# Fitting a helical minibinder to MraZ

How do you cover an oily patch of protein while satisfying the charged and polar groups around it? That is the problem posed by this site on MraZ, a transcriptional regulator from Actinomycetota, where valines and phenylalanines lie among lysines, arginines and glutamates.

Here is the target: MSFLGEFEHSLDEKGRVILPADFRPPLAAGAVLGVQTDGCLAVWTKEEFDRVSATVKEQARDSATKIKAARVFFANAKEFTPDAQGRVAIPQKLREFAQLDRELVIVGVDDRVEIWDRARWRDQVEREGAEALASGELVGFGL

And here is our 65-residue starting binder: SDDETLLALLLMNLGATLEKIEQVAERNRGTGNPAAERFIRRLEEQAREARRRIRRVRRRIAAAQ

Predicted complex (target, then binder):
Amino acid sequence: MSFLGEFEHSLDEKGRVILPADFRPPLAAGAVLGVQTDGCLAVWTKEEFDRVSATVKEQARDSATKIKAARVFFANAKEFTPDAQGRVAIPQKLREFAQLDRELVIVGVDDRVEIWDRARWRDQVEREGAEALASGELVGFGL
Amino acid sequence: SDDETLLALLLMNLGATLEKIEQVAERNRGTGNPAAERFIRRLEEQAREARRRIRRVRRRIAAAQ
Repeated sequence: MSFLGEFEHSLDEKGRVILPADFRPPLAAGAVLGVQTDGCLAVWTKEEFDRVSATVKEQARDSATKIKAARVFFANAKEFTPDAQGRVAIPQKLREFAQLDRELVIVGVDDRVEIWDRARWRDQVEREGAEALASGELVGFGL
Repeated sequence: SDDETLLALLLMNLGATLEKIEQVAERNRGTGNPAAERFIRRLEEQAREARRRIRRVRRRIAAAQ
């Protein structure tokens, strides 16, 4: 199942956000909320998080610095299931990390969901265009 | 405790940003590519912002001691 599309939603006063209706069924059996190095948050199914975990462990295998980064990543990953209204509660430390204000963009990027501050998402789209030109790689597939 | 966690997350993010700068610079060494220079400048701006956030969080931790 692929997560697709861009949706605008807002944090409520308790730090919860409604996930798009189409994103809820794949997450109902269990999901993981964590950080991305682009400065957003990500939501994975349990199954996809297992693949992410393997990748993080492989990248850290030969670097003491990356071992420390992996610990921070895993220690701040939170298992959840969307509540009865399809919401996810975002811990304050993760809201501060991603600099989330009230207005958010929730975007499906095939194998995961990303949660962005709305203003920072618009700036990220501009940076991805510049990165594609600079790197010669395909960028902007929601990486 | 929450501030120490945030500090760790910000340091991880800064490290990733600096590594990206190195990667882009290496791929474009000697080319004079204006797009690469613009992208590096934006990443350097991200790194400066991350450093400012790190300083603020460190001050909060120190003030709570």

Nothing here rests on binding measurements; every structure and every effect is a prediction.

The binder's first helix lays Leu6, Ala8, Leu9 and Met12 across a target surface that includes Val72 and Phe97. Its second helix makes mostly polar contacts. A script chooses the mutations, and we compare each mutant with the current lead, the best design so far.

## 1. Leu9→Arg/Phe39→Leu

Predicted binding under Leu9→Arg/Phe39→Leu is severely impaired. In the starting design, Leu9 nestles among the target's Val35, Val72, Asn76 and Phe97, while Phe39 rests on target Glu131. The mutant cannot be placed reliably. Burying a charge is a plausible cause, but we cannot separate the two mutations.

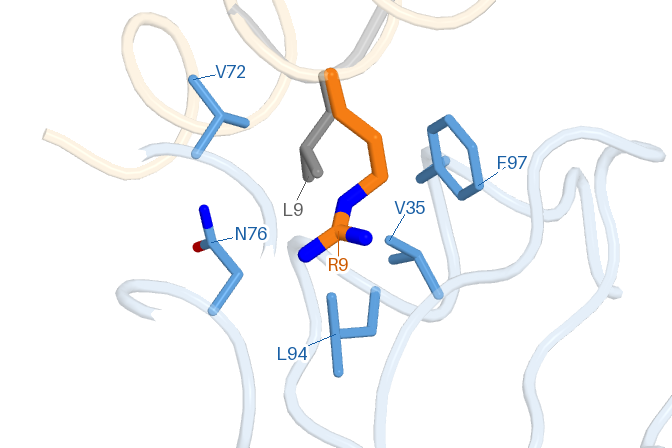
Leu9→Arg is overlaid on the earlier pose, with the old side chain gray, the new one orange, and target Val35, Val72, Asn76 and Phe97 blue. Each close-up shows one of several predicted models, with close polar atoms joined by dashes; some don't hold up in repeat predictions, and the text doesn't count them.

## 2. Leu6→Tyr/Asn33→His

Next we evaluate Leu6→Tyr/Asn33→His, which badly hurts modelled binding. Leu6 lies against the target's Glu96 and Phe97, whereas Asn33, in the binder's loop, only grazes target Ala134. No dependable complex emerges. Tyrosine may crowd the interface, though the histidine could also contribute.

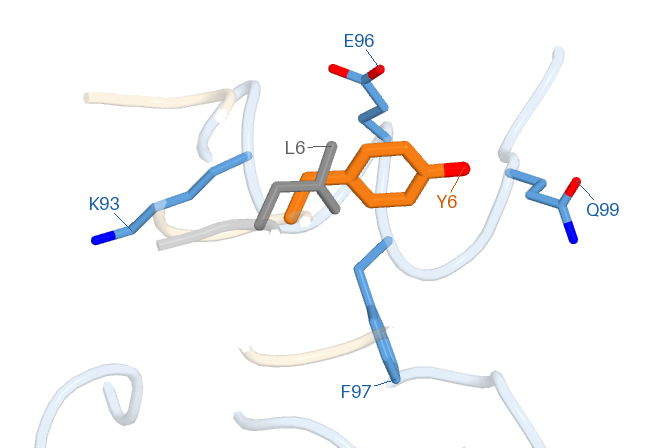
Leu6→Tyr is overlaid on the earlier pose beside target Lys93, Glu96 and Phe97.

## 3. Glu19→Lys

Versus the current lead, Glu19→Lys is predicted to be the weaker binder. Glu19, on the first helix, forms a salt bridge with target Lys66. The new arrangement is uncertain, but lysine would presumably turn attraction into repulsion.

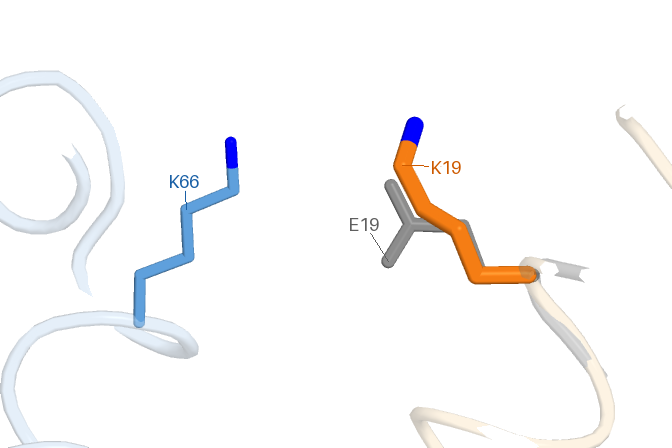
Glu19→Lys appears with target Lys66.

## 4. Leu9→Val

Computed binding falls sharply under Leu9→Val. Here position 9 changes alone, and the binder no longer settles convincingly. Valine is still hydrophobic, but it is shorter and less comfortable in a helix. Bridging the target's Val35, Val72 and Phe97 seems to take leucine's shape as well as its oiliness.

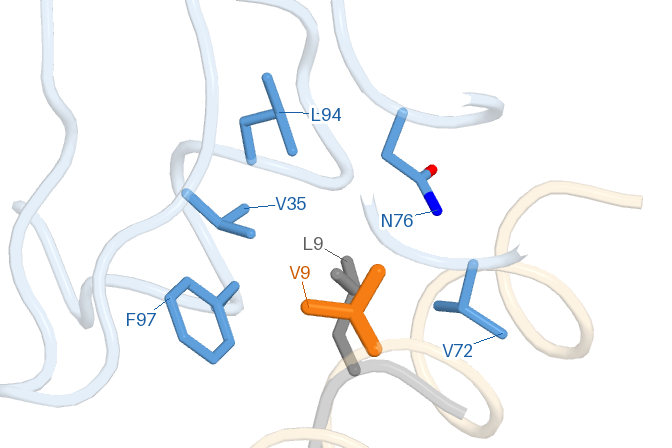
Leu9→Val appears among target Val35, Val72, Asn76 and Phe97.

## 5. Leu6→Trp/Asn13→Tyr

We turn to Leu6→Trp/Asn13→Tyr, which greatly hurts predicted binding. Both original residues touch target Phe97 from the first helix. Two large rings may be too much for that space, although we have no trustworthy structure and cannot blame either alone.

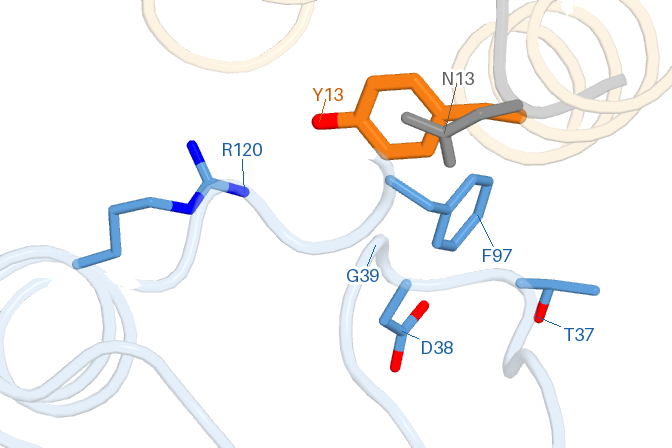
Asn13→Tyr is shown with target Thr37, Asp38 and Phe97.

## 6. Gln46→Glu

Against the current lead, Gln46→Glu is expected to bind far more weakly. Gln46, on the second helix, hydrogen-bonds to target Arg127. You might think glutamate would make a good partner for arginine, yet the mutant finds no clear binding position. The contacts do not explain this.

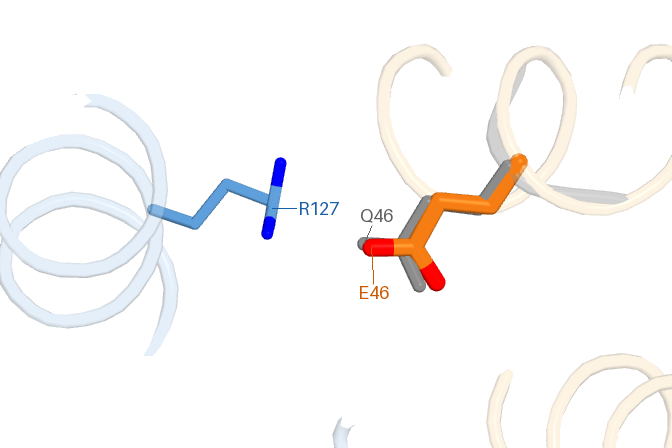
Gln46→Glu is overlaid on the earlier pose beside target Arg127.

## 7. Lys20→Gln

Modelled binding under Lys20→Gln is essentially preserved. A salt bridge from the first helix to target Glu131 becomes a hydrogen bond, suggesting that a neutral donor serves about as well. With no clear gain, we keep lysine.

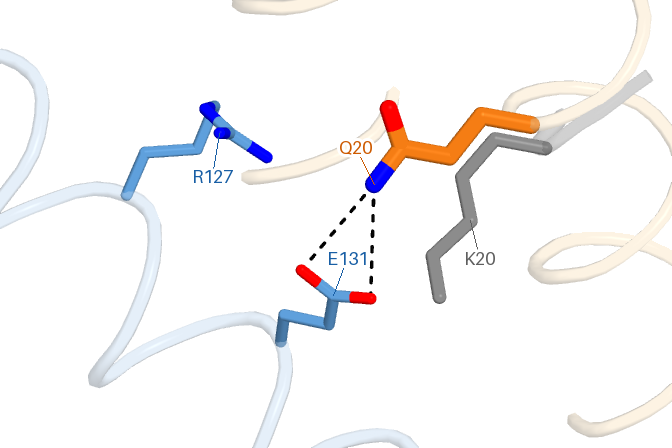
Lys20→Gln appears with target Arg127 and Glu131.

## 8. Glu49→Tyr

Now comes Glu49→Tyr, which hurts computed binding. From the second helix, Glu49 hydrogen-bonds to target Gln99 and pairs with target Arg120. Tyrosine's placement is unresolved, but losing the charge or adding bulk could account for the decline.

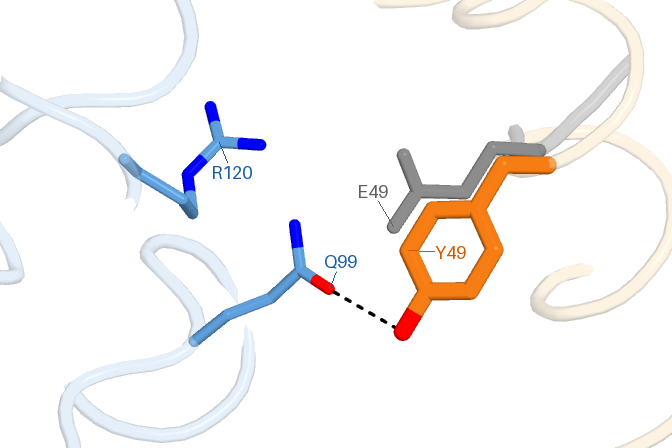
Glu49→Tyr is shown with target Gln99 and Arg120.

## 9. Asn13→Gln

Versus the current lead, Asn13→Gln is predicted to be much the stronger binder. Asparagine leans on target Phe97. Glutamine keeps that contact, adds packing against target Thr37, and hydrogen-bonds to the threonine's backbone. One extra methylene apparently brings the amide within reach of a partner. This mutant becomes the current lead.

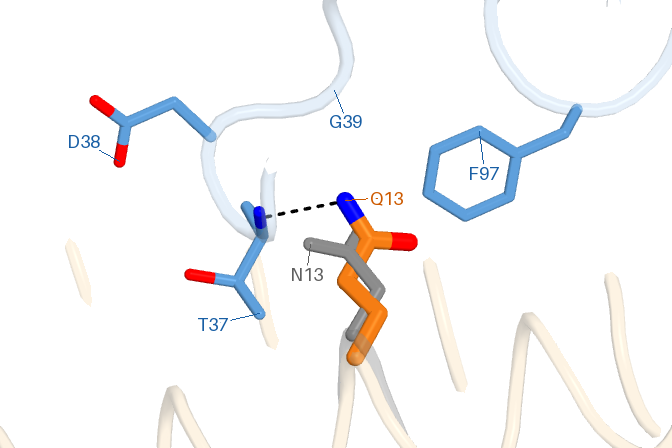
Asn13→Gln appears with target Thr37, Asp38, Gly39 and Phe97.

## 10. Leu9→Arg

Expected binding under Leu9→Arg is severely impaired. Leucine's snug packing gives way to no credible complex, this time with the binder's Phe39 intact. So arginine alone is enough to do the damage, probably because this largely nonpolar pocket cannot compensate for stripping water from its charge.

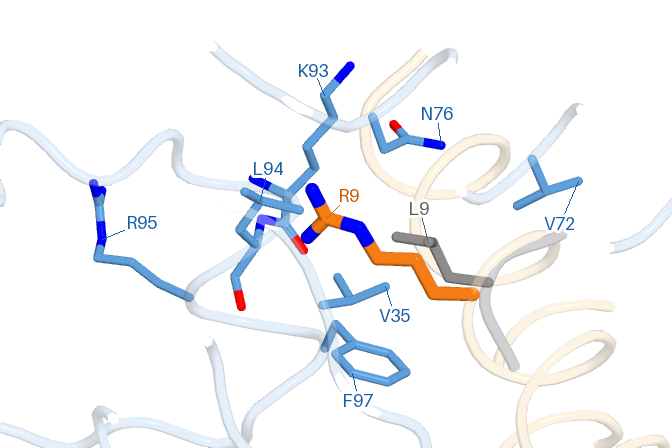
Leu9→Arg is overlaid on the earlier pose among target Val35, Val72, Asn76 and Phe97.

## 11. Gln13→Met/Ala16→Arg

We next evaluate Gln13→Met/Ala16→Arg, which weakens predicted binding. Both positions still touch target Thr37, and methionine also retains the contact with target Phe97, but the backbone hydrogen bond disappears. That fits the idea that the amide matters, though the bulky arginine may carry its own cost.

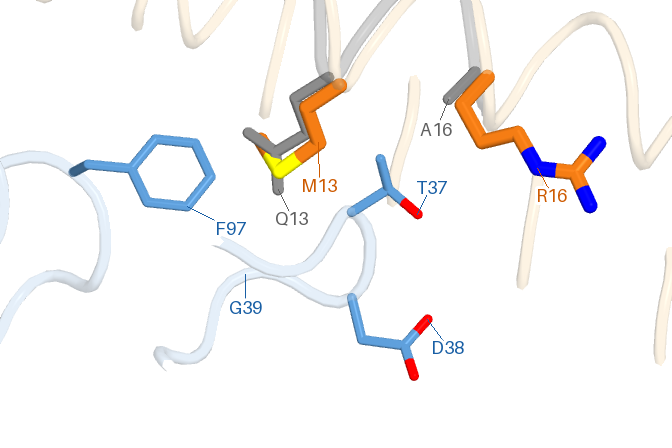
Gln13→Met/Ala16→Arg is shown with target Thr37, Asp38, Gly39 and Phe97.

## 12. Glu49→Arg

Beside the current lead, Glu49→Arg is modelled as a far weaker binder. Glutamate engages the target's Gln99 and Arg120, whereas the mutant has no well-defined fit. Bringing one arginine toward another is likely repulsive, which would explain a heavier penalty than neutral tyrosine pays.

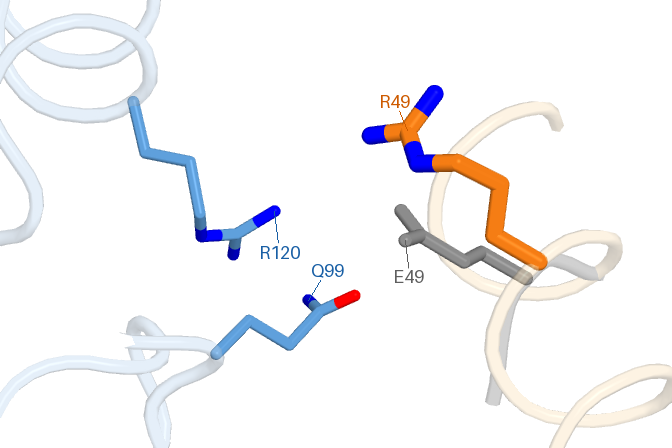
Glu49→Arg appears with target Gln99 and Arg120.

## 13. Phe39→Lys/Arg42→Ser

Predicted binding under Phe39→Lys/Arg42→Ser is improved. In the current lead, Phe39 has no persistent target contact; lysine just brushes target Glu128. Arg42 lies against target Arg127, and serine hydrogen-bonds to it instead. Also on the second helix, Ala35 gains contact with target Ser135. Better charge matching may be responsible, but neither mutation is tested alone. We carry both forward.

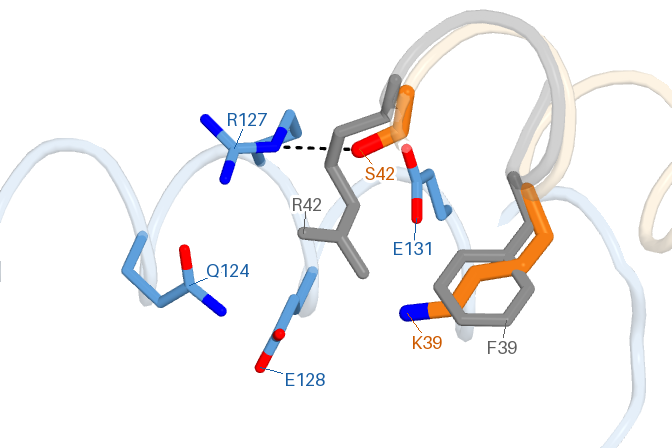
Phe39→Lys/Arg42→Ser is shown with target Arg127, Glu128 and Glu131.

## 14. Thr5→Ser

Now consider Thr5→Ser, which helps computed binding. Both side chains rest against target Lys93, and the binder's Asp2 now joins in. Removing a methyl group may let the start of the first helix settle more comfortably. Serine stays in the current lead.

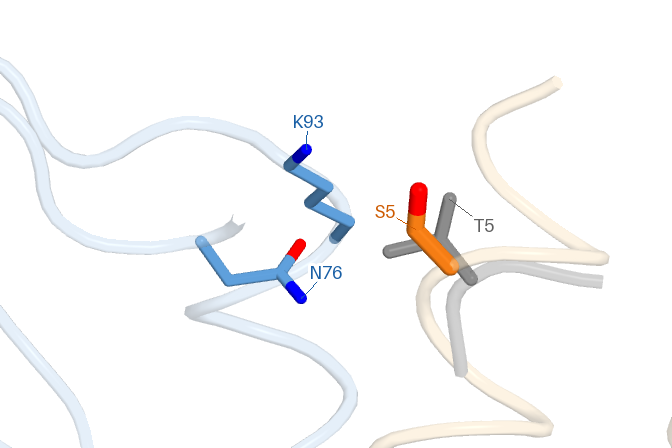
Thr5→Ser appears with target Asn76 and Lys93.

## 15. Ser5→Asn/Arg27→Phe

Versus the current lead, Ser5→Asn/Arg27→Phe is expected to be much the weaker binder. Position 5 trades its contact with target Lys93 for a hydrogen bond to target Asn76; position 27, later in that helix, has no lasting target contact either way. Elsewhere, binder Leu6 meets Lys93, and binder Asp3 and Glu49 gain salt bridges to target Lys93 and Arg120, respectively. These gains leave the loss unexplained, so be wary of judging a design by added contacts.

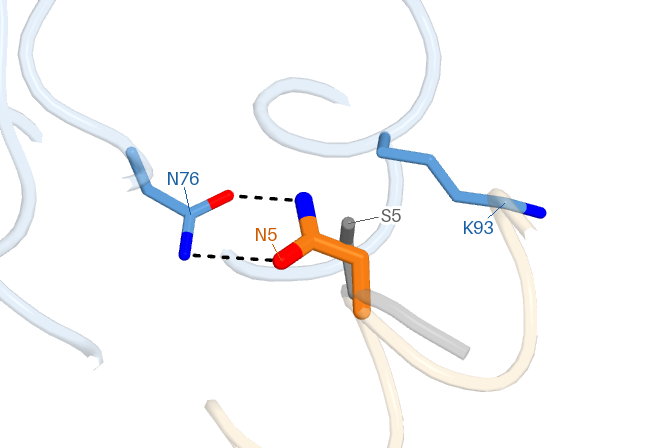
Ser5→Asn is shown with target Asn76 and Lys93.

## 16. Ser5→Asn/Leu10→Lys

Modelled binding drops steeply under Ser5→Asn/Leu10→Lys. Ser5 touches target Lys93 and Leu10 skims target Phe97, but the mutant's contacts cannot be trusted. Asparagine is a suspect, since it also appears in the previous mutant, though a charge beside the hydrophobic patch could be costly too.

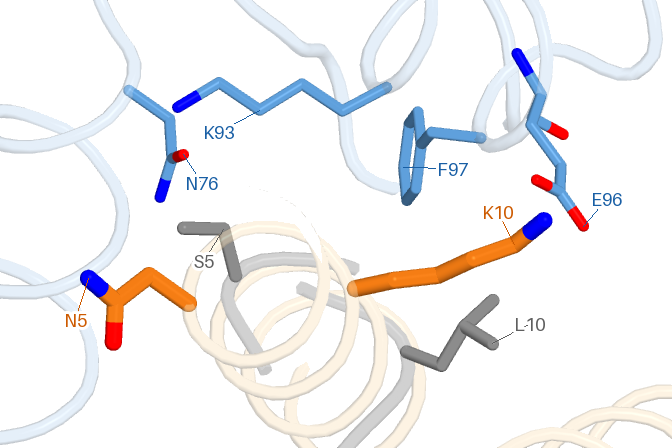
Ser5→Asn/Leu10→Lys is overlaid on the earlier pose near target Asn76, Lys93 and Phe97.

## 17. Leu9→Phe/Leu10→Arg

We evaluate Leu9→Phe/Leu10→Arg, which badly hurts predicted binding. Leu9 fills its pocket, with Leu10 at the edge of target Phe97; their replacements yield no convincing complex. The ring may be too large, the charge unwelcome, or both.

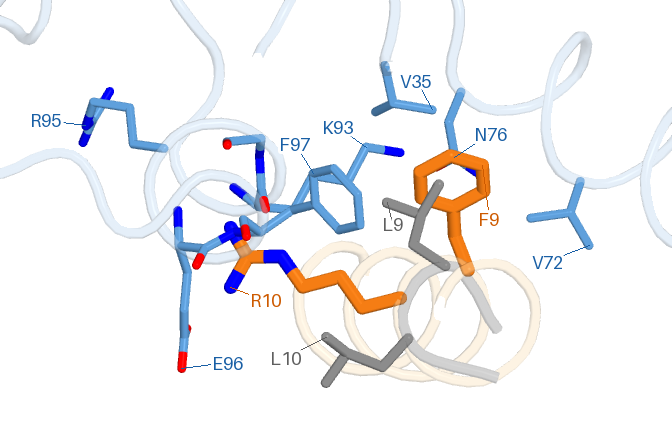
Leu9→Phe/Leu10→Arg is overlaid on the earlier pose among target Val35, Val72, Asn76 and Phe97.

## 18. Glu49→Asp

Against the current lead, Glu49→Asp is predicted to bind about equally well. Here Glu49 only grazes the target's Gln99 and Arg120, and aspartate keeps just the light touch on Gln99. Taken with tyrosine and arginine, this suggests that a modestly sized acid matters more than exact reach. We retain glutamate.

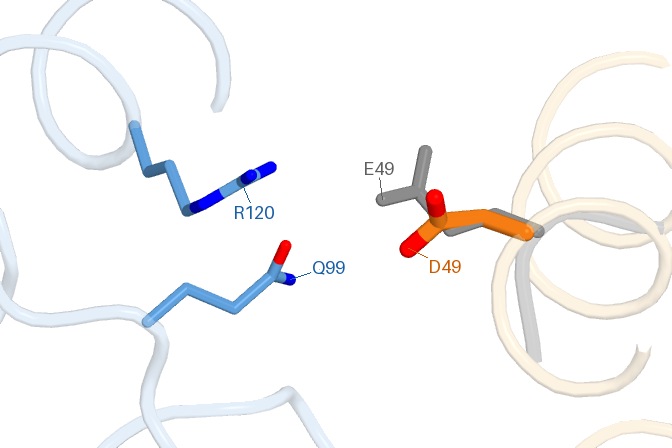
Glu49→Asp appears with target Gln99 and Arg120.

## What the predictions favor

Our best design carries Thr5→Ser/Asn13→Gln/Phe39→Lys/Arg42→Ser. It is predicted to bind far better than the starting design, and its interface is modelled with confidence.

Here is its sequence: SDDESLLALLLMQLGATLEKIEQVAERNRGTGNPAAERKIRSLEEQAREARRRIRRVRRRIAAAQ

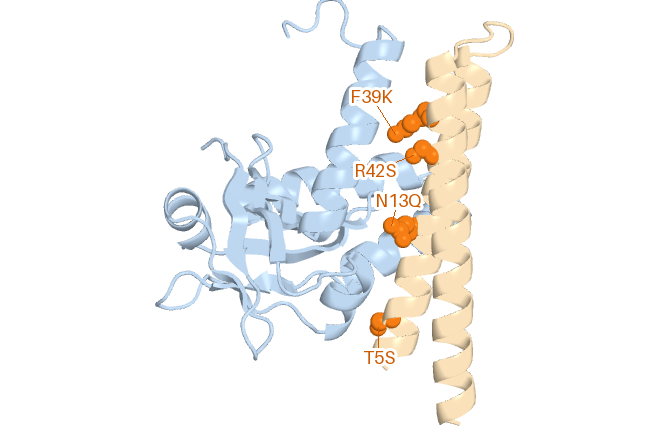
The final complex shows the target in pale blue and the binder in pale orange, with side chains that differ from the start as orange spheres.

So what does MraZ want? On the binder's first helix, the predictions favor leucine at position 9, flanked by Leu6, Ala8 and Met12, covering the target surface around Val72 and Phe97. They favor glutamine at 13, long enough to hydrogen-bond to the backbone of target Thr37, and a small serine at 5.

Around that core, they favor complementary polar groups. In the final model, binder Glu19 pairs with target Lys66, binder Lys39 with target Glu128, and binder Arg60 with target Glu96. Binder Arg53 hydrogen-bonds to the target backbone at Glu96 and Phe97, although neither arginine is tested by mutation. Position 49 does best with an acid, position 46 prefers glutamine to glutamate, and serine at 42 is favored together with Lys39.

The predictions argue against shortening or charging Leu9 and against reversing the charge at 19 or 49. More tentatively, because these mutations come only in pairs, they discourage aromatic rings at 6, 9 and 13, asparagine at 5, and positive charge at 10.